Researcher: The target is a Trm112 family protein from Gammaproteobacteria: MGLFDFLLSDDARKDAVAVEIDLEAGVLERCDVCRAVFDRGHDDRLPAADALAHELFDRNDPRVALFRGDRDELLRRLRSAREPIPYNCICEDAG

The starting binder is a nanobody, numbered sequentially along its chain: EVQLVESGGGLVQAGGSLRLSCVASGIISDLYTMAWYRQPPGNERDWVATIFLGETGYADSVKGRFTVSRDNAKNTLYLQMNSLEPEDTATYYCWDSSRRIWGQGTLVTVSS

Modelled complex:
Amino acid sequence: MGLFDFLLSDDARKDAVAVEIDLEAGVLERCDVCRAVFDRGHDDRLPAADALAHELFDRNDPRVALFRGDRDELLRRLRSAREPIPYNCICEDAG
Amino acid sequence: EVQLVESGGGLVQAGGSLRLSCVASGIISDLYTMAWYRQPPGNERDWVATIFLGETGYADSVKGRFTVSRDNAKNTLYLQMNSLEPEDTATYYCWDSSRRIWGQGTLVTVSS
């Protein structure tokens, strides 16, 4: 995440962690040009995102400390953070 | 039914600065991808800047001179424009990518 992560609310920081995991796992995509995040429906990648989330908890990674051990909340956010994310990147919608 | 209202445009001399605001009538969470576009007189609407969570992107023509930011407590998106050039003259529009809505625009005129 960016330079100003500490300016985000706790709720936004939790969503940011979920989005990062989804990007790493391939559930979400990012445009190399406009940097927008978009969702093409890669639900087949959710098991990989779930596994990464569990791994982070298992090793006490600082990124998941905010969840205070609540794995189910993170797993839920891996799905719910997708809701406002558009199907296309900004470059495609602007045309 | 959410609406976006831009403000802060006006006439400024080259080299000057302006700060544009875009106020949303509804909540804009950090998960809402927000953007600034501009339409120079007689031309098509061009992408200027994007913000998502804390990450920003910029068109090459404005990189280093413009900064996008947001204040979610005020449901407001900002565009700080520095070192303005006559080529920056345009109507500037706010775009909510999640809801697919445009604002009405605010005119920026940069005189030489």
């Amino acid at each position: 995440m960016g330079l100003f992560d500490f300016l985000l609310s706790d709720d936004a920081r939790k969503d940011a962690v979920a989005v990062e995991i989804d990007l790493e796992a391939g559930v979400l995509e990012r445009c190399d040009v406009c940097r927008a995040v978009f969702d093409r429906g890669h639900d087949d990648r959710l098991p990989a995102a779930d596994a990464l989330a569990h791994e982070l908890f298992d090793r006490n990674d600082p990124r998941v400390a905010l969840f205070r051990g609540d794995r189910d909340e993170l797993l839920r956010r891996l799905r719910s953070a997708r809701e406002p994310i558009p199907y296309n990147c900004i470059c495609e919608d602007a045309g | 039914e959410v609406q976006l209202v831009e403000s802060g445009g006006g006439l400024v001399q080259a080299g000057g600065s302006l700060r544009l605001s875009c106020v949303a009538s509804g909540i804009i969470s950090d998960l809402y991808t927000m953007a600034w576009y501009r339409q120079p007189p007689g031309n098509e609407r061009d992408w200027v800047a994007t913000i998502f969570l804390g990450e920003t992107g910029y068109a090459d023509s404005v990189k280093g001179r413009f900064t996008v930011s947001r204040d979610n407590a005020k449901n407001t998106l900002y565009l700080q424009m520095n070192s303005l050039e006559p080529e920056d003259t345009a109507t500037y529009y706010c775009w909510d990518s999640s809801r697919r809505i445009w604002g009405q625009g605010t005119l920026v005129t940069v005189s030489s």

How does it sit?

Modeller: The structures and binding changes here are computational predictions, not observations. The binder's CDR1 lies against target Ala12, Asp15, Ala81, Pro84 and Ile90. CDR2 covers a hydrophobic patch around Val19 and reaches Arg30 and Arg35, while CDR3 meets Pro84 and Asp93. Framework residues Tyr37 and Trp47 also rest on target Ile90.

Researcher: Each step alters the parent sequence, meaning the best binder so far. Glu55 in CDR2 forms salt bridges with target Arg30 and Arg35. Is binding predicted to improve on changing glutamate 55 to tryptophan?

Modeller: No, it is predicted to worsen, and no reliable pose emerges. The large indole may be hard to accommodate beside those arginines.

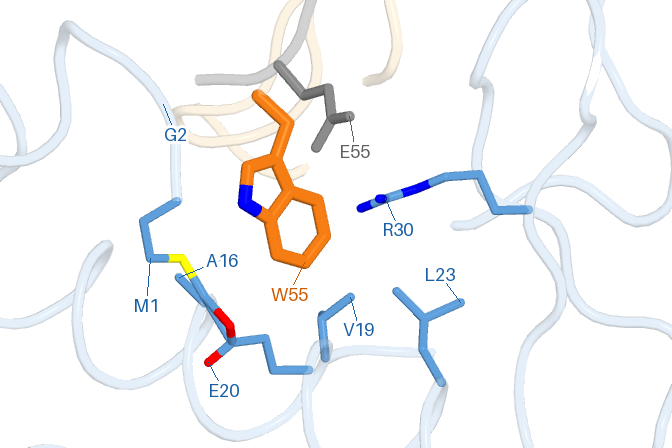
Glutamate 55 to tryptophan near target Val19, Glu20 and Arg30, with the old side chain gray, the new one orange and target residues blue. The close-ups each come from a single predicted structure, whose polar contacts are dashed; the text counts only contacts that most of the models share.

Researcher: In CDR2, Phe52 packs against target Val19, Val37 and Ile85, while Gly54 has no steady partner. Gain, loss or no change from phenylalanine 52 to valine with glycine 54 to valine?

Modeller: A predicted loss, with the placement uncertain. Valine may underfill the ring's hydrophobic site or restrict the loop at position 54; the effects can't be separated.

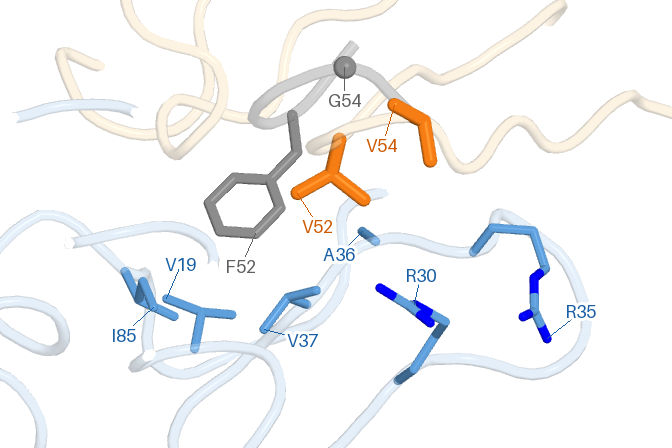
Phenylalanine 52 and glycine 54 to valine, near target Val19, Val37 and Ile85.

Researcher: Leu31 in CDR1 touches target Asp15, Ala81 and Pro84. How would you describe the impact of leucine 31 to arginine?

Modeller: Strongly positive, the model predicts, and this becomes the parent sequence. Arg31 keeps the Pro84 contact and forms a salt bridge with Asp15, probably suiting that acidic helix better than leucine does. Binder Leu53 and Trp47 extend their packing, although Tyr37 and Ser98 lose hydrogen bonds to the target backbone.

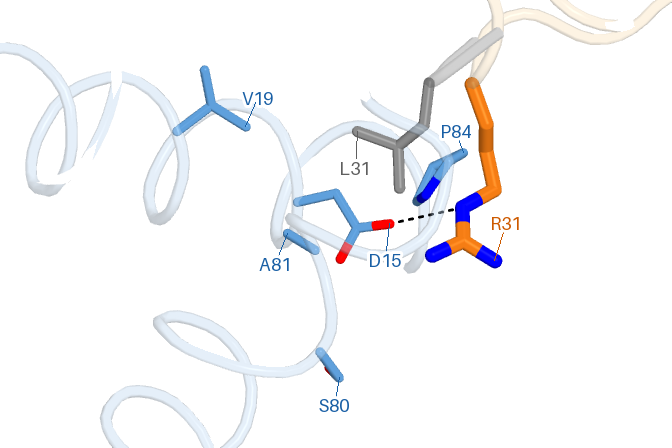
Leucine 31 to arginine beside target Asp15, Ala81 and Pro84.

Researcher: With Arg31 on target Asp15 and Pro84, Ser98 in CDR3 has no steady contact. Does the binder do better with arginine 31 to tyrosine and serine 98 to threonine?

Modeller: No, predicted binding is far worse, without a dependable pose. Tyrosine cannot pair charges with Asp15, a plausible cause, though the threonine may contribute.

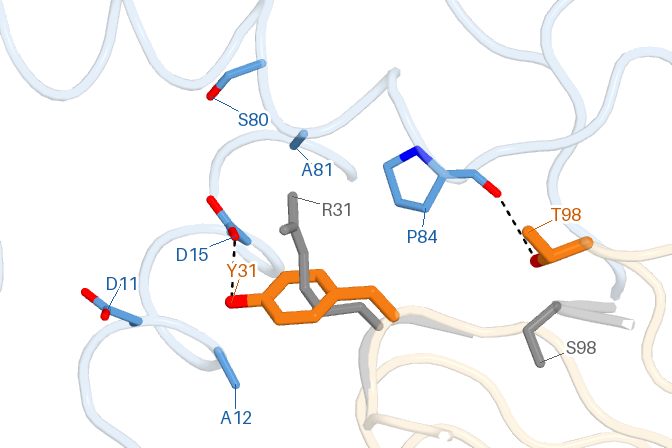
Arginine 31 to tyrosine and serine 98 to threonine, with target Asp11, Asp15 and Pro84.

Researcher: Arg100 in CDR3 makes a salt bridge with target Asp93. Gain, loss or no change from arginine 100 to serine?

Modeller: A loss in predicted binding. Ser100 only grazes Asp93. Being short and neutral, it presumably cannot replace the charge pair.

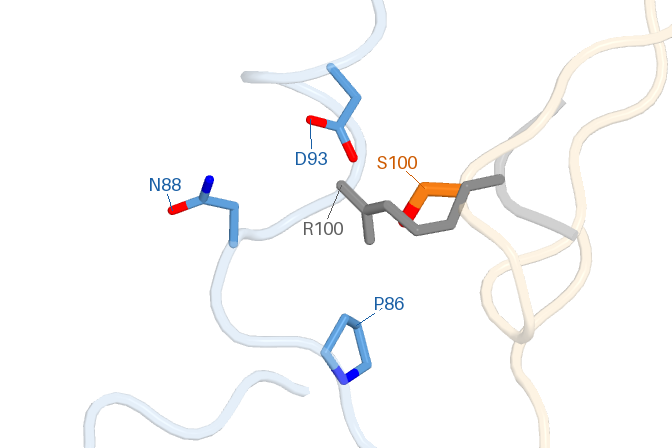
Arginine 100 to serine near target Asp93.

Researcher: Tyr32 in CDR1 rests on target Pro84, and Leu53 in CDR2 lies along helix residues Ala12, Asp15, Ala16 and Val19. What is the impact of tyrosine 32 to leucine with leucine 53 to alanine?

Modeller: Strongly negative, most likely, and the model settles on no pose. Both side chains shrink, so lost packing at either site could be responsible.

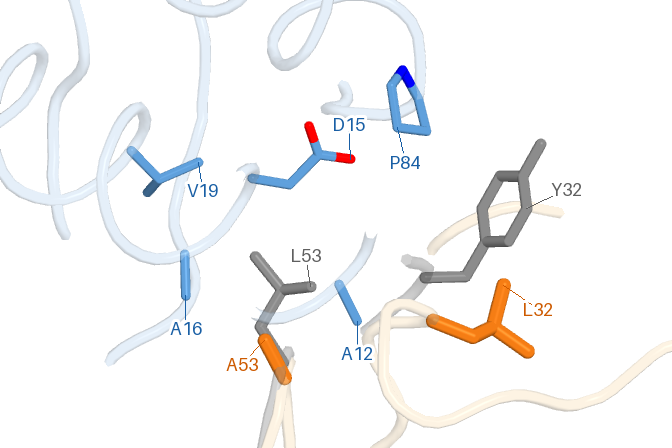
Tyrosine 32 to leucine and leucine 53 to alanine, laid onto the parent's pose beside target Ala12, Val19 and Pro84.

Researcher: Thr33 in CDR1 just brushes target Ile90, and Arg100 still pairs with Asp93. Is binding expected to improve with threonine 33 to phenylalanine plus arginine 100 to serine?

Modeller: No, the prediction is far worse. Phe33 packs against Pro86 and Ile90, but the Asp93 bridge goes and the binder shifts, taking Arg31 and Tyr32 off Pro84. The serine alone costs less, suggesting that the ring adds harm by displacing the binder.

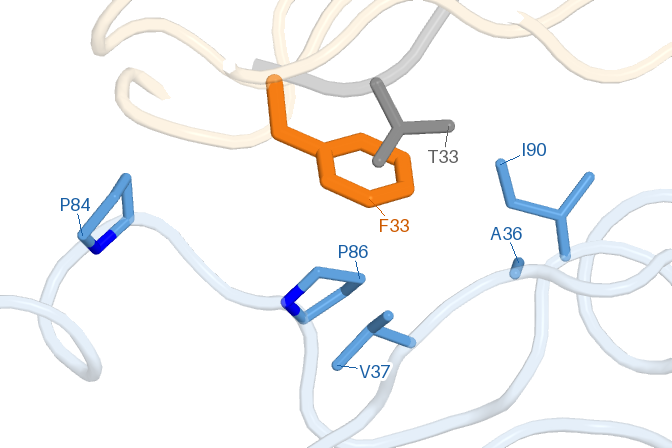
Threonine 33 to phenylalanine near target Pro84, Pro86 and Ile90.

Researcher: Ser97 in CDR3 makes no consistent contact. Gain, loss or no change from serine 97 to glutamine?

Modeller: A predicted loss. Yet Gln97 reaches target Pro86, Ile90 and Asp93, hydrogen bonding to Asp93 and the Asn88 backbone. These contacts don't explain the decline.

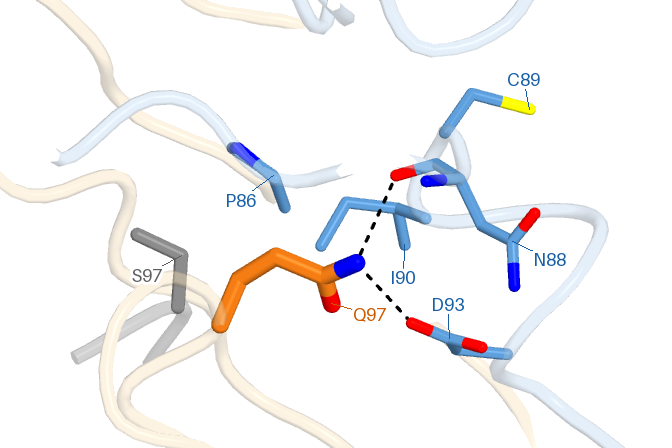
Serine 97 to glutamine among target Pro86, Asn88, Ile90 and Asp93.

Researcher: Arg31 still meets target Asp15 and Pro84, and Leu53 the helix. How would you describe the impact of arginine 31 to isoleucine with leucine 53 to arginine?

Modeller: Very negative in the prediction, with no trustworthy placement. This removes a salt bridge and puts charge against a largely hydrophobic patch; either could hurt.

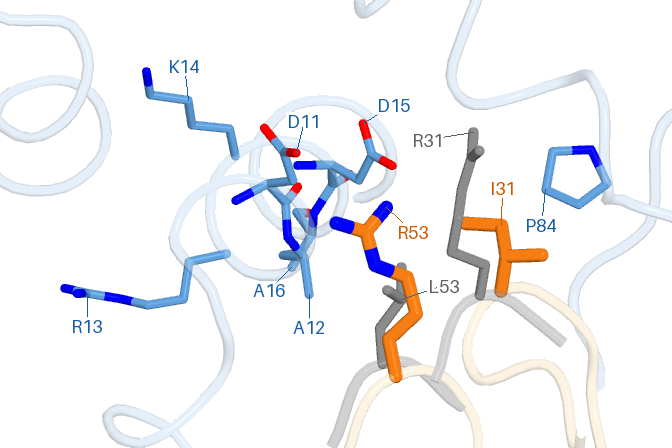
Arginine 31 to isoleucine and leucine 53 to arginine, laid onto the parent's pose near target Asp15, Ala16 and Pro84.

Researcher: In the parent sequence, Glu55 pairs with target Arg30, and Arg31 with Asp15. Does the binder fare better with arginine 31 to isoleucine and glutamate 55 to aspartate?

Modeller: No, it is predicted to bind far worse. Asp55 bridges to target Arg30 and Arg35, but Ile31 holds no steady contact. The pose shifts, and binder Phe52 leaves Ile85. Losing Arg31 seems the likelier cause, though it isn't isolated.

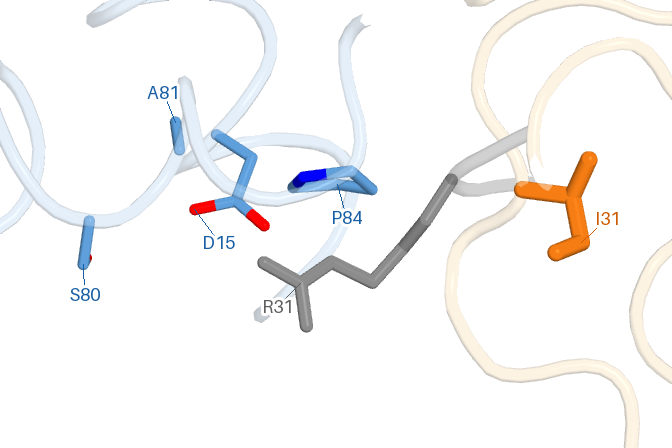
Arginine 31 to isoleucine near target Asp15 and Pro84.

Researcher: Glu55 retains its bridge to target Arg30, and Ser97 has no steady partner. Gain, loss or no change from glutamate 55 to proline with serine 97 to glutamine?

Modeller: A predicted gain, and both substitutions enter the parent sequence. Pro55 has no steady contact, while Gln97 makes the same contacts as it does alone. The binder shifts: Tyr32 leaves Pro84, and Arg31 adds a bridge to Asp11, though it also nears the like-charged target Arg77. Since the glutamine alone does worse, proline makes the difference in this pairing, perhaps by shaping CDR2. Its effect on its own is unknown.

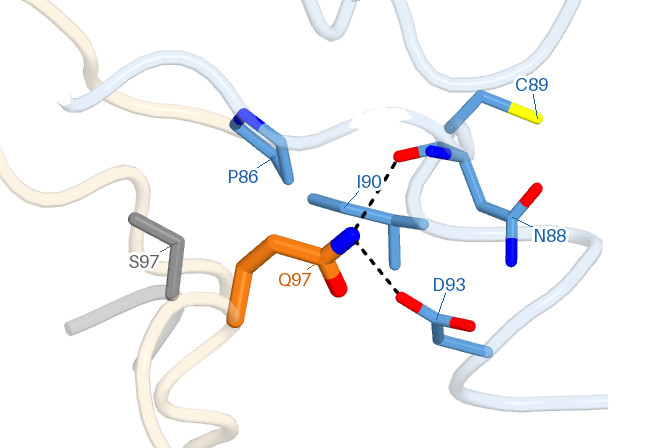
Serine 97 to glutamine beside target Pro86, Asn88, Ile90 and Asp93.

Researcher: Leu53 still lines the target helix from Ala12 to Val19, and Gly57 in CDR2 skims target Arg35. What is the impact of leucine 53 to phenylalanine with glycine 57 to methionine?

Modeller: Strongly negative, most likely, and the pose is unresolved. Both add bulk, which may crowd CDR2 against the target.

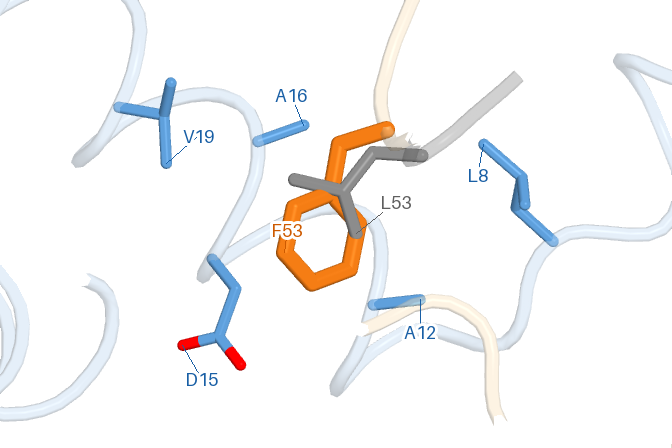
Leucine 53 to phenylalanine beside target Ala12, Ala16 and Val19.

Researcher: Arg31 now bridges target Asp11 and Asp15, and Trp95 in CDR3 covers Ile90, Asp93 and Ala94. Is predicted binding better with arginine 31 to tyrosine and tryptophan 95 to phenylalanine?

Modeller: No, the prediction is much worse, with no convincing pose. The charge pairing is removed and a smaller ring replaces the indole, so both are suspects.

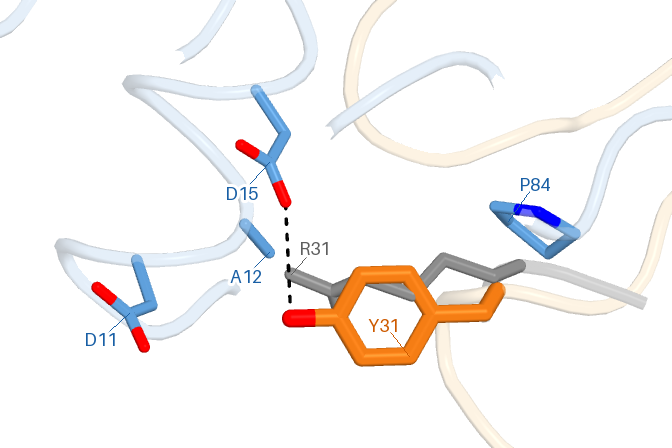
Arginine 31 to tyrosine near target Asp11, Asp15 and Pro84.

Researcher: Thr50 in CDR2 hydrogen bonds to the backbone of target Cys34 and packs against Ala36 and Ile90. Gain, loss or no change from threonine 50 to aspartate?

Modeller: A large predicted loss, leaving the placement unclear. Aspartate lacks threonine's hydroxyl and methyl, and burying its charge beside Ile90 is probably costly.

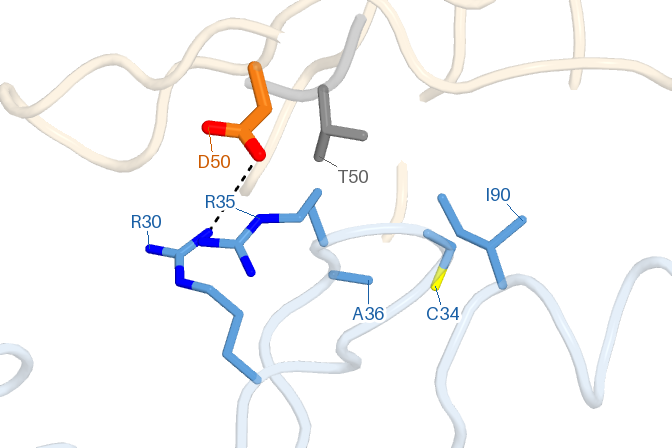
Threonine 50 to aspartate near target Cys34, Ala36 and Ile90.

Researcher: Thr50 keeps those contacts, and Phe52 sits on target Val19, Val37 and Ile85. How would you describe the impact of threonine 50 to tyrosine with phenylalanine 52 to tyrosine?

Modeller: Sharply negative in the model, which finds no reliable arrangement. A ring may not fit at position 50, or a hydroxyl may be unwelcome in Phe52's hydrophobic site.

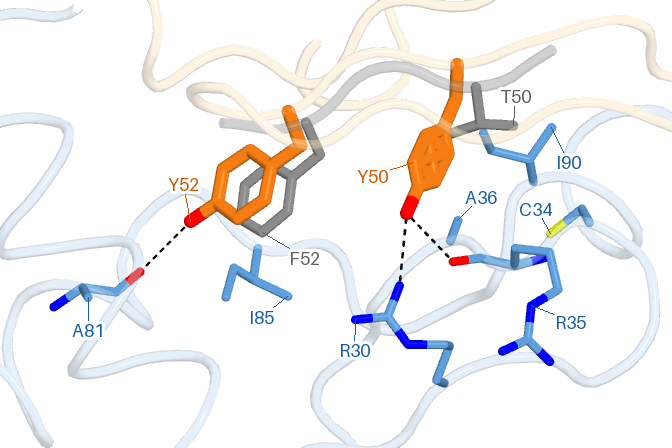
Threonine 50 and phenylalanine 52 to tyrosine, near target Cys34, Ile85 and Ile90.

Researcher: Gly54 lightly touches target Leu8, while Arg100 packs and pairs with Asp93. Does the binder do better with glycine 54 to leucine and arginine 100 to valine?

Modeller: No, predicted binding is far worse, and the pose is uncertain. Valine cannot keep the salt bridge, and leucine may strain the CDR2 loop.

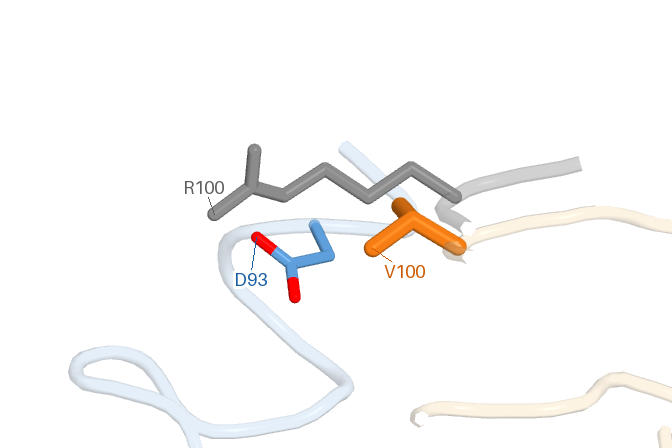
Arginine 100 to valine beside target Asp93.

Researcher: Which design comes out best overall?

Modeller: The one carrying Arg31, Pro55 and Gln97. It is predicted to bind far better than the start, with moderate confidence in its interface: EVQLVESGGGLVQAGGSLRLSCVASGIISDRYTMAWYRQPPGNERDWVATIFLGPTGYADSVKGRFTVSRDNAKNTLYLQMNSLEPEDTATYYCWDQSRRIWGQGTLVTVSS

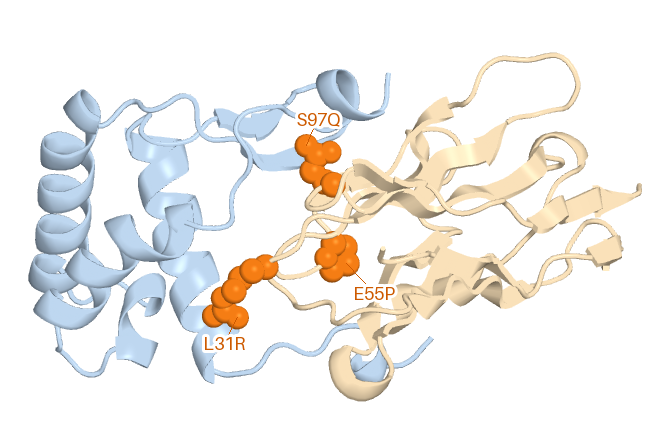
The final complex, with the target pale blue, the binder pale orange and side chains that differ from the start as orange spheres.

Researcher: What does this target want from a binder?

Modeller: The predictions favor positive charge facing its aspartates: binder Arg31 at Asp11 and Asp15, and Arg100 at Asp93. Between them, they favor hydrophobic packing, with Leu53 on the helix, Phe52 on Val19, Val37 and Ile85, and Tyr37 and Trp95 around Ile90. Thr50 suits its site as a small, neutral hydrogen-bonding residue. Gln97 is favored when accompanied by Pro55, so an acid at position 55 appears dispensable.

They disfavor removing either arginine, aspartate at position 50, and large rings at 55 or, probably, 33. Replacing Phe52, Leu53 or the CDR2 glycines also looks risky, though that evidence comes only from paired substitutions. Added contacts alone do not guarantee better predicted binding.